Side chains and predicted binding in a minibinder for glutaredoxin 2

The target is glutaredoxin 2 from Nevskiaceae.

Target sequence: MRLRLIGRPGCHLCEELLEALLAGFPNQAWTIEQVDVDSREDWQRRYGLKIPVLLDDDGSVVCATFFDAEALRDWLAQQGRRSAPAA

Starting binder sequence: QLNGYLEEEVEHEGGIVYIALFKQNGSSKNKFVLRIVSKDKTIPGEKFAELILEKDPNVSPRYINDYDVAVKLKKKDALDSFEYIKKELQ

Computed backbone of the complex, before any changes:
């Protein structure tokens, strides 16, 4: 499963979110791209006050600021439907 | 859909403080995030955490960094806490 974590170097809550994700879903194979919100002006405007922000491949927000296990479970269920073989 | 986003900039003790309130994305019910940040790094985040706990000692403010604090709030408390922080910093 591929996610992007938009944060900032030295962000304590960003570290907590990543740790909670890995601990809450230990059997899920994650690919997490960590990016600096300040590396792009459009990210700074859109996400700067909401970091950490966890985005999916489509750029949709999975959760923001605080880890949300329910949001992750719902997102994973949606990915299962999208990844299911055509029946 | 717009999810109850508020943002204010206030001057406090010669510094600029941003205060934001927004609904936490996803399926979480009745949860909002209050974010308080000294972007110019003139006001320590301890001030923001103290104000949050003055309003509601049962919540858990978290540091993004030393000048940047967030707290998760129930919907019923969100606006009152936003207004309290804004008033105390003005």
């Amino acid at each position: 499963m591929r996610l992007r974590l938009i944060g900032r170097p030295g962000c304590h809550l960003c570290e907590e979110l990543l740790e909670a994700l890995l601990a809450g879903f230990p059997n899920q194979a994650w690919t997490i791209e960590q990016v600096d919100v300040d590396s792009r002006e459009d990210w700074q405007r859109r996400y700067g006050l909401k970091i950490p922000v966890l985005l999916d491949d489509d750029g949709s927000v999975v959760c923001a600021t605080f880890f949300d296990a329910e949001a992750l479970r719902d997102w994973l269920a949606q990915q299962g439907r999208r990844s299911a073989p055509a029946a | 859909q717009l999810n109850g986003y508020l943002e204010e900039e206030v001057e406090h003790e010669g510094g600029i403080v941003y205060i934001a309130l927004f609904k936490q994305n996803g399926s979480s019910k009745n949860k909002f995030v209050l974010r308080i940040v000294s972007k110019d790094k003139t006001i320590p985040g301890e001030k923001f955490a103290e104000l949050i706990l003055e309003k509601d000692p049962n919540v858990s403010p978290r540091y993004i960094n030393d000048y940047d604090v967030a707290v998760k709030l129930k919907k019923k408390d969100a606006l009152d806490s936003f207004e309290y922080i804004k008033k105390e910093l003005q």

All structures and outcomes here are computed predictions, and none has been checked by experiment.

Round 1. In the starting binder, which is the first baseline, Phe22 rests against target Lys50, and Ser27 hydrogen-bonds to target Glu70 and Asp74. What follows from changing Phe22 to Ala and Ser27 to His?

Result: Predicted affinity is lower, and the baseline stays. The variant cannot be placed reliably on the target, so its contacts are unknown. Losing either the aromatic ring or the small hydrogen-bonding side chain could be responsible.

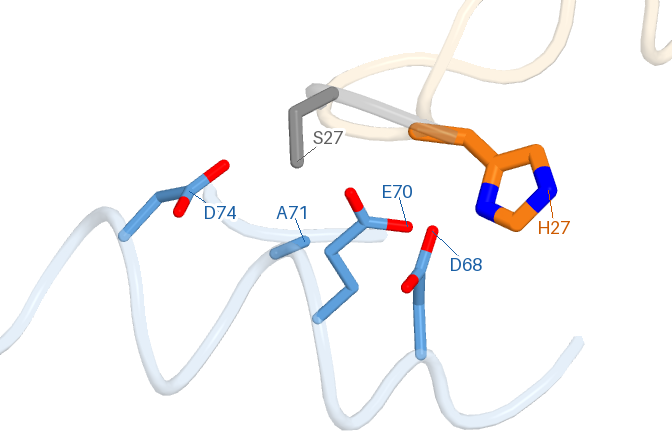
Binder Ser27 to His, with the old side chain gray, the new one orange, and target Asp68, Glu70, Ala71 and Asp74 blue. Here and below, any dashes link polar atoms that lie close in one sampled model; only those that persist from model to model count as bonds in the text.

Round 2. Binder Gln24, in a loop, hydrogen-bonds to the backbone of target Phe66, while Phe22, on the binder's second strand, meets target Lys50. How does Phe22 to Val with Gln24 to Tyr fare?

Result: The pair makes a poorer predicted binder and is dropped. No dependable bound arrangement emerges. Valine offers less surface and tyrosine lacks glutamine's amide, but their effects cannot be separated here.

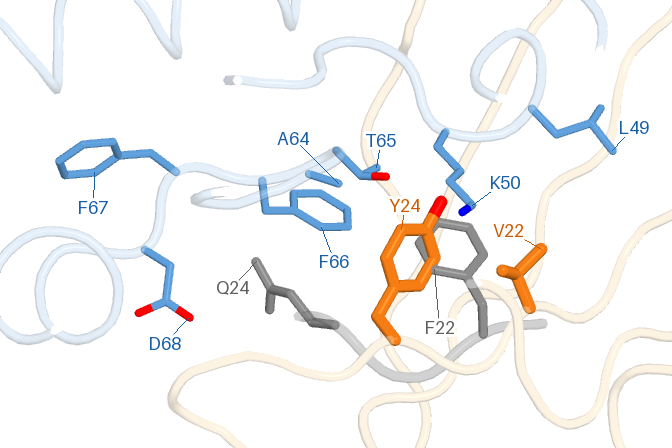
Binder Gln24 to Tyr and Phe22 to Val, with target Leu49, Lys50 and Ala64 through Asp68.

Round 3. Ala70, on the binder's fifth strand, lies against target Phe66. What does Ala70 to Leu do?

Result: The variant is predicted to bind more weakly, so alanine stays. Its position on the target is uncertain, but a plausible explanation is that leucine needs more room than the Phe66 ring leaves.

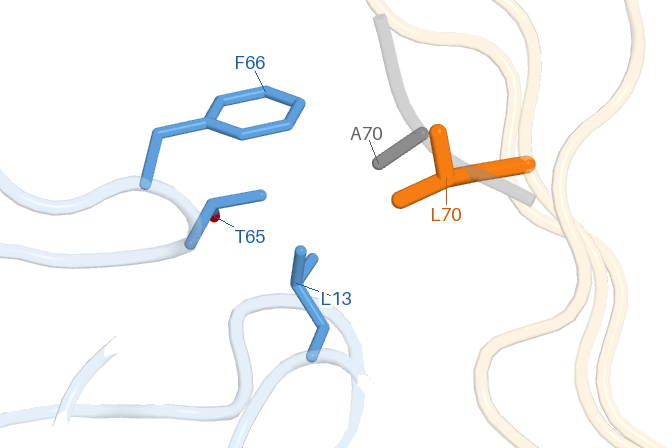
Binder Ala70 to Leu, with target Leu13, Thr65 and Phe66.

Round 4. What happens with binder Phe22 to Ile alone, replacing the ring that contacts target Lys50?

Result: Predicted affinity is lower, and Phe22 is retained. The modelled complex is too uncertain to give contacts. Since isoleucine is also hydrophobic, the reach or flat face of phenylalanine probably matters.

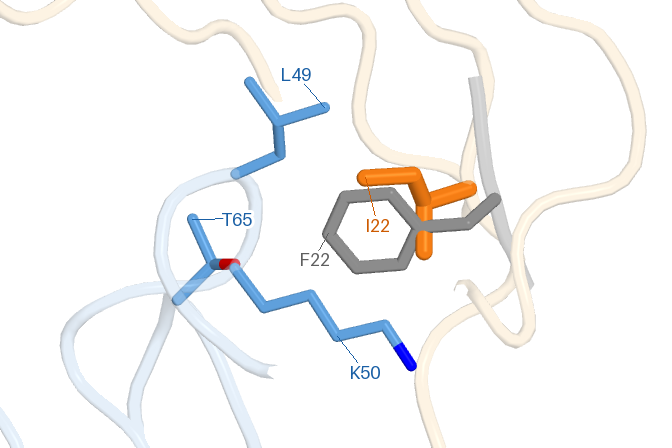
Binder Phe22 to Ile, with target Leu49, Lys50 and Thr65.

Round 5. Binder Asp66 sits in a loop with no consistent target contact. Does Asp66 to Glu change the prediction?

Result: Predicted affinity is about the same, and the baseline stands. The longer side chain just grazes target His12, apparently too lightly to matter.

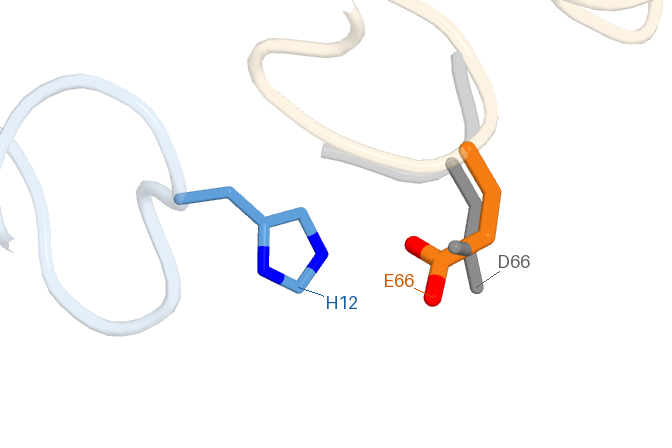
Binder Asp66 to Glu, with target His12.

Round 6. Val37, on the binder's third strand, brushes target Leu49, and Arg62, on its fourth, lies against target Leu13 and Phe66. What comes of Val37 to Phe with Arg62 to Met?

Result: This is a poorer predicted binder with no well-defined placement, and neither edit is kept. Added bulk at position 37, lost charge at position 62, or both could be the cause.

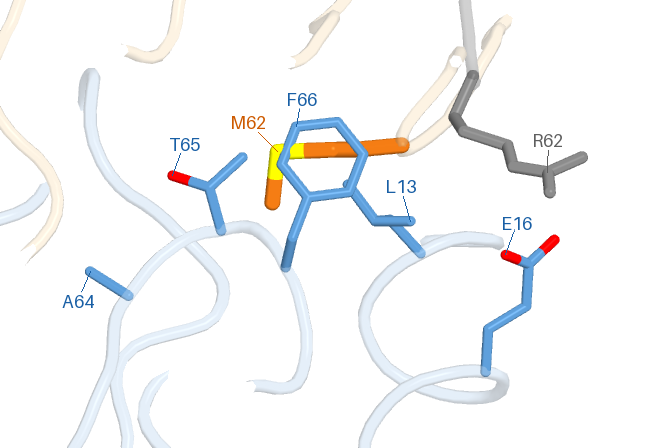
Binder Arg62 to Met, with the variant overlaid on the baseline's pose near target Leu13, Glu16 and Phe66.

Round 7. Ile64, on the binder's fourth strand, touches target Cys11 and Leu13, and its backbone hydrogen-bonds to that of target His12. What is the effect of Ile64 to Ala?

Result: Predicted affinity is far higher, and this variant becomes the baseline. Alanine keeps the backbone bond and the Leu13 contact while giving up Cys11. A small side chain probably lets the two backbones meet with less crowding.

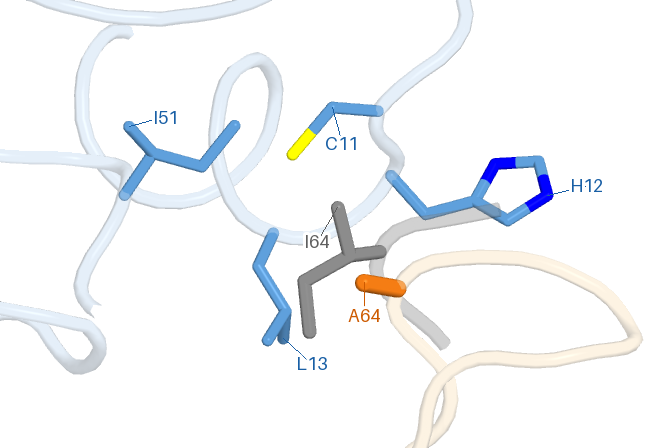
Binder Ile64 to Ala, with target Cys11, His12, Leu13 and Ile51.

Round 8. Tyr18, on the binder's second strand, leans on target Leu49. How does Tyr18 to Gln compare?

Result: There is little change in predicted affinity, so tyrosine stays. Glutamine also reaches Leu49, suggesting that this contact does not require a ring.

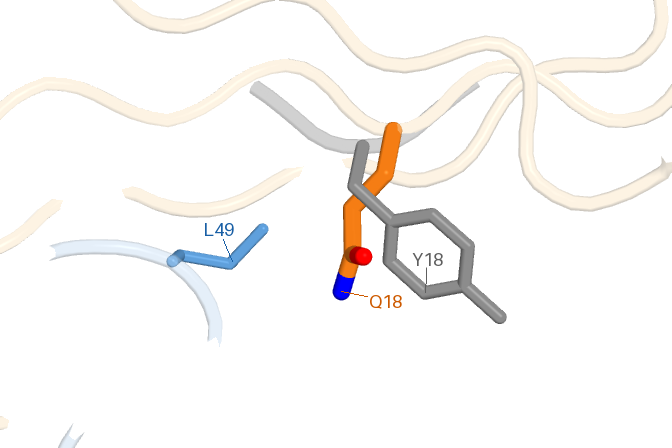
Binder Tyr18 to Gln, with target Leu49.

Round 9. Lys72, on the binder's fifth strand, contacts target Phe66. What does reversing its charge, Lys72 to Glu, do?

Result: The variant is predicted to bind about as tightly and is not adopted. Glutamate still meets Phe66, binder Gln24 gains a hydrogen bond to the backbone of target Ala64, and binder Arg62 gains contact with target Leu13. The Phe66 ring probably uses the carbon stem of either side chain, whatever the charge at its tip.

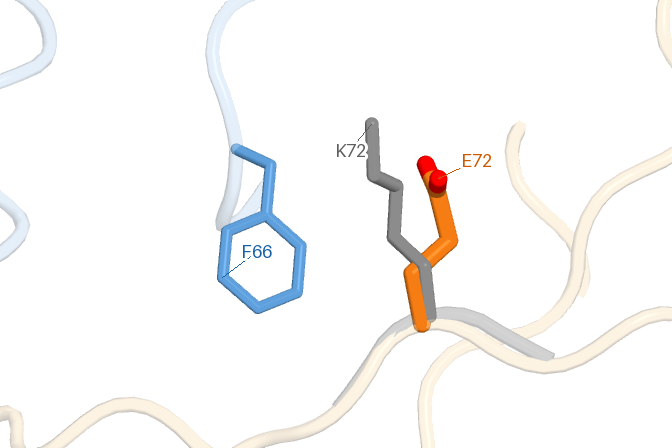
Binder Lys72 to Glu, with target Phe66.

Round 10. Arg35, on the binder's third strand, hydrogen-bonds to the backbone of target Leu49 and Ile51. What should be expected of Arg35 to Phe?

Result: Predicted affinity is far lower, and arginine stays. The binder no longer has a reliable docked position. Phenylalanine cannot donate side-chain hydrogen bonds to backbone carbonyls, so the edit likely removes a polar anchor.

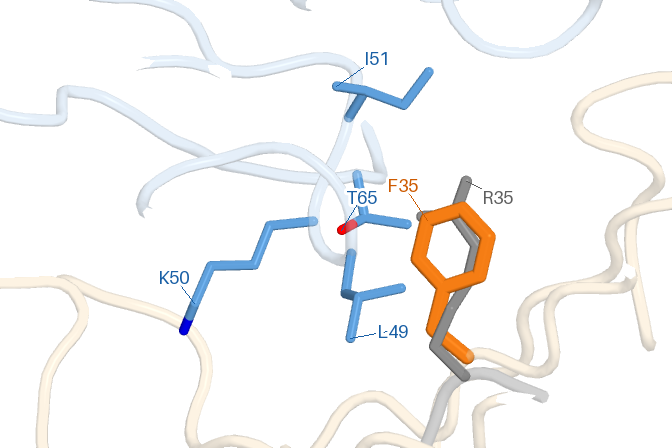
Binder Arg35 to Phe, with target Leu49, Lys50, Ile51 and Thr65.

Round 11. Binder Leu2, in a loop, touches target Lys50, and binder Lys72 touches target Phe66. How do Leu2 to Glu and Lys72 to Glu perform together?

Result: They give a comparable predicted binder, leaving the baseline as it is. Glu2 finds no lasting partner, Glu72 stays against Phe66, and the Gln24 and Arg62 contacts gained in round 9 reappear. Given that round, the Leu2 contact seems dispensable.

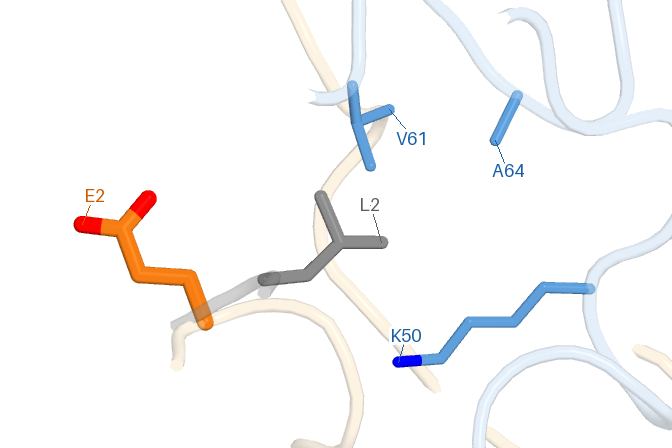
Binder Leu2 to Glu, with target Lys50, Val61 and Ala64.

Round 12. In the baseline, binder Phe22 sits against target Lys50 and Thr65, and binder Lys72 against target Phe66. What about Phe22 to Ser with Lys72 to Val?

Result: The variant is predicted to bind far more weakly and is set aside. Val72 still meets Phe66, but Ser22 only skims Lys50. Binder Gln24 and Arg35 also lose their bonds to the backbone of target Phe66 and Leu49, respectively. A role for the ring in positioning its neighbours would fit round 4, although valine may share the blame.

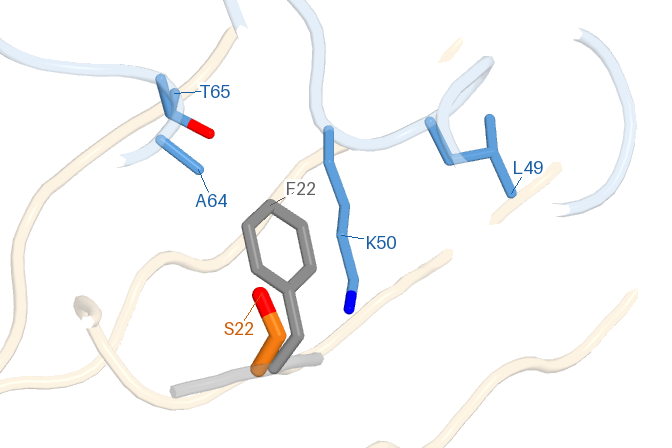
Binder Phe22 to Ser, with target Leu49, Lys50, Ala64 and Thr65.

Round 13. Binder Ala64 touches target Leu13 and shares a backbone hydrogen bond with target His12. What happens on changing Ala64 to Leu?

Result: Leucine makes a far poorer predicted binder, so alanine remains. It keeps both interactions and adds contact with target Cys11 and Ile51. Together with round 7, this suggests that bulk here strains the fit even as it touches more of the target.

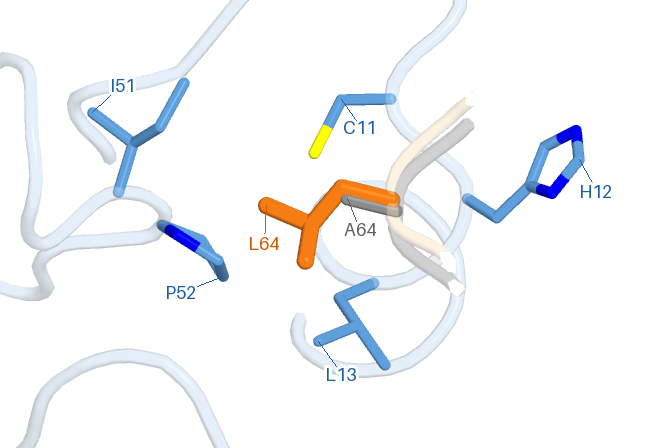
Binder Ala64 to Leu, with target Cys11, His12, Leu13, Ile51 and Pro52.

Round 14. In the current baseline, binder loop residue Ser27 has no stable contact with the target. What does Ser27 to Arg bring?

Result: The variant is predicted to bind more tightly and becomes the baseline. Arginine makes only glancing contact with target Asp74, which hardly explains the gain. Longer-range attraction to this acidic part of the target is one possibility.

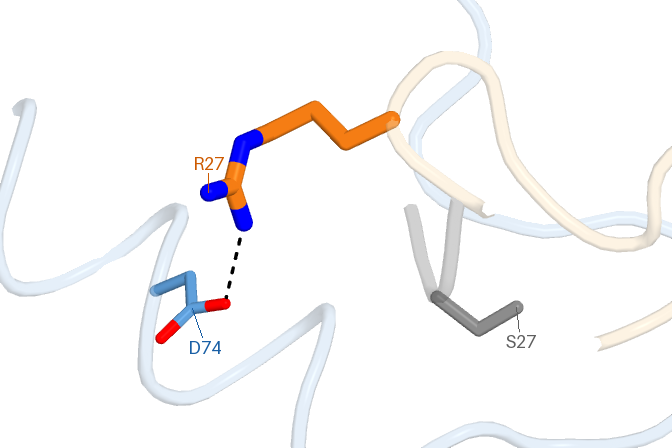
Binder Ser27 to Arg near target Asp74, with the earlier binder overlaid on the variant's pose.

Round 15. Binder Gln24 now pairs its backbone with that of target Ala64 and also hydrogen-bonds to the backbone of target Phe66 and Phe67. How does Gln24 to Tyr fare alone?

Result: Predicted affinity is lower, and glutamine is kept. Tyrosine preserves the backbone pairing and lies against target Asp68, but the bonds to Phe66 and Phe67 disappear, as does a contact between binder Phe22 and target Leu49. The ring's packing apparently cannot replace the amide's hydrogen bonds.

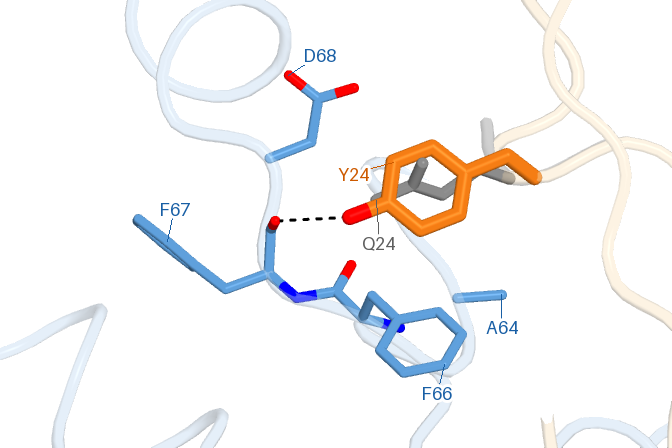
Binder Gln24 to Tyr, with target Ala64, Phe66, Phe67 and Asp68.

Round 16. Val33, on the binder's third strand, nestles against target Thr65 and Phe66. What is the outcome of Val33 to His?

Result: The histidine variant is predicted to bind more weakly and is dropped. It touches the same residues, but binder Gln24 loses its bonds to target Ala64 and Phe66, and binder Asn25 loses contact with target Cys63. The larger, more polar ring may displace the neighbouring loop.

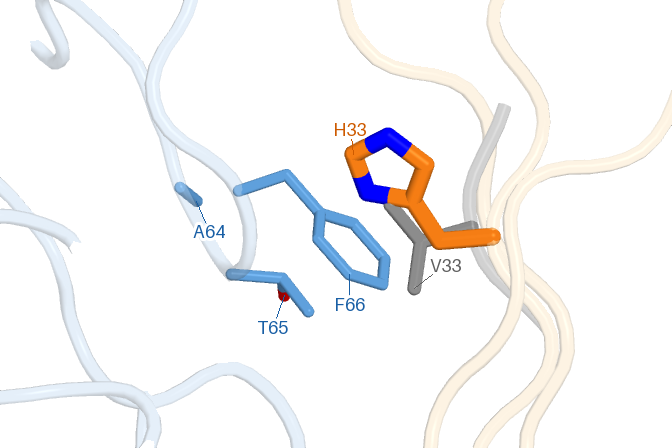
Binder Val33 to His, with target Ala64, Thr65 and Phe66.

Round 17. In that binder loop, Asn25 touches target Cys63 and Ala71 and hydrogen-bonds to target Asp68, while Gly26 just reaches target Val61. What do Asn25 to Ser and Gly26 to Pro do together?

Result: They make a better predicted binder, and both enter the baseline. Ser25 keeps the Cys63 and Asp68 interactions, and Pro26 settles against Val61. Binder Gln24 gains packing with target Phe66 and binder Arg35 a hydrogen bond to target Thr65, though binder Phe22 loses target Leu49. Proline may stiffen the loop and serine may ease its fit, but neither is tested alone.

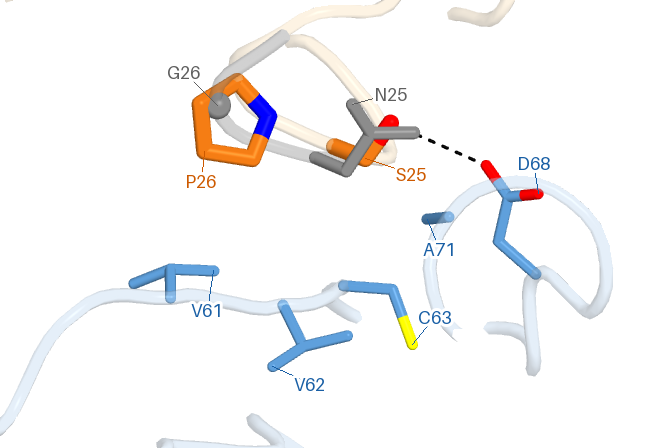
Binder Asn25 to Ser and Gly26 to Pro, with target Val61, Cys63, Asp68 and Ala71.

Round 18. Lys31, on the binder's third strand, lies against target Asp68 and forms salt bridges with it and target Glu70. What follows from Lys31 to Glu?

Result: Predicted affinity is lower, so lysine stays. Glutamate holds no steady contact, although binder Gln24 now touches target Asp68. The likely cause is the exchange of attraction for repulsion beside these acidic residues.

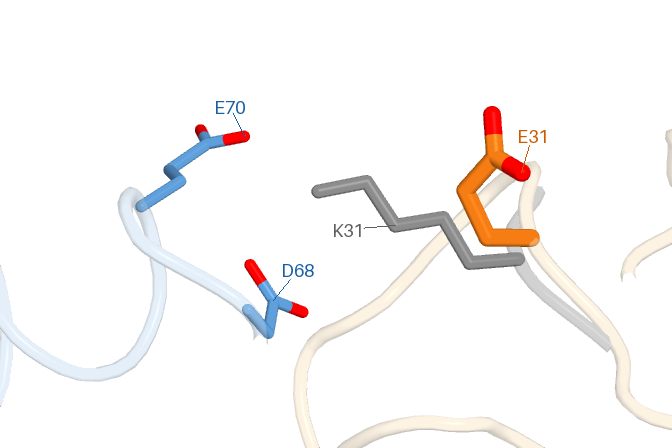
Binder Lys31 to Glu, with target Asp68 and Glu70.

The best design of the series carries Asn25 to Ser, Gly26 to Pro, Ser27 to Arg and Ile64 to Ala. It is predicted to bind far more tightly than the start, and its interface is modelled with confidence.

Final binder sequence: QLNGYLEEEVEHEGGIVYIALFKQSPRSKNKFVLRIVSKDKTIPGEKFAELILEKDPNVSPRYANDYDVAVKLKKKDALDSFEYIKKELQ

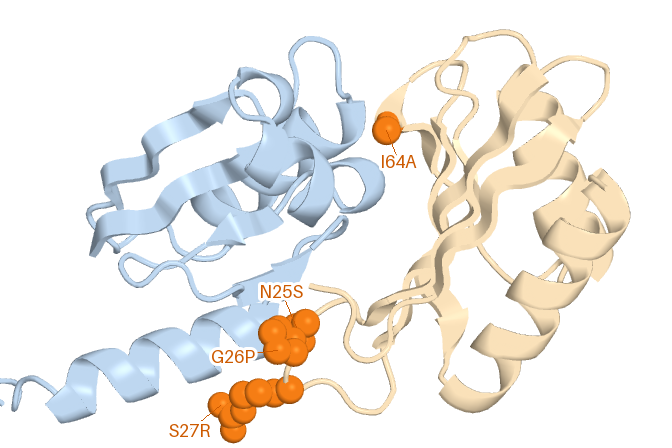
The whole final complex, with the target pale blue, the binder pale orange and side chains that differ from the start as orange spheres.

The predictions favor a binder that hydrogen-bonds to this target's exposed backbone. Binder Arg35 does so at target Leu49 and Ile51, binder Gln24 at target Ala64, Phe66 and Phe67, and binder Ala64 at target His12. The aromatic replacements tried at positions 24 and 35 lower predicted affinity, and position 64 does far better with alanine than with isoleucine or leucine.

Around these bonds, the favored packing depends on size: a broad ring at binder position 22 against target Lys50 and Thr65, with compact valine at 33 and alanine at 70 against target Phe66. Near target Asp68, Glu70 and Asp74, the predictions prefer positive charge, most clearly at binder Lys31 and perhaps at Arg27, and they favor Ser25 and Pro26 as a pair in the adjoining binder loop. Binder positions 2, 18, 66 and 72 each tolerate a polar or charged replacement. The changes to avoid, by these predictions, are shrinking Phe22, adding bulk at 33, 64 or 70, giving up the amide at 24 or the arginine at 35, and placing an acid at 31.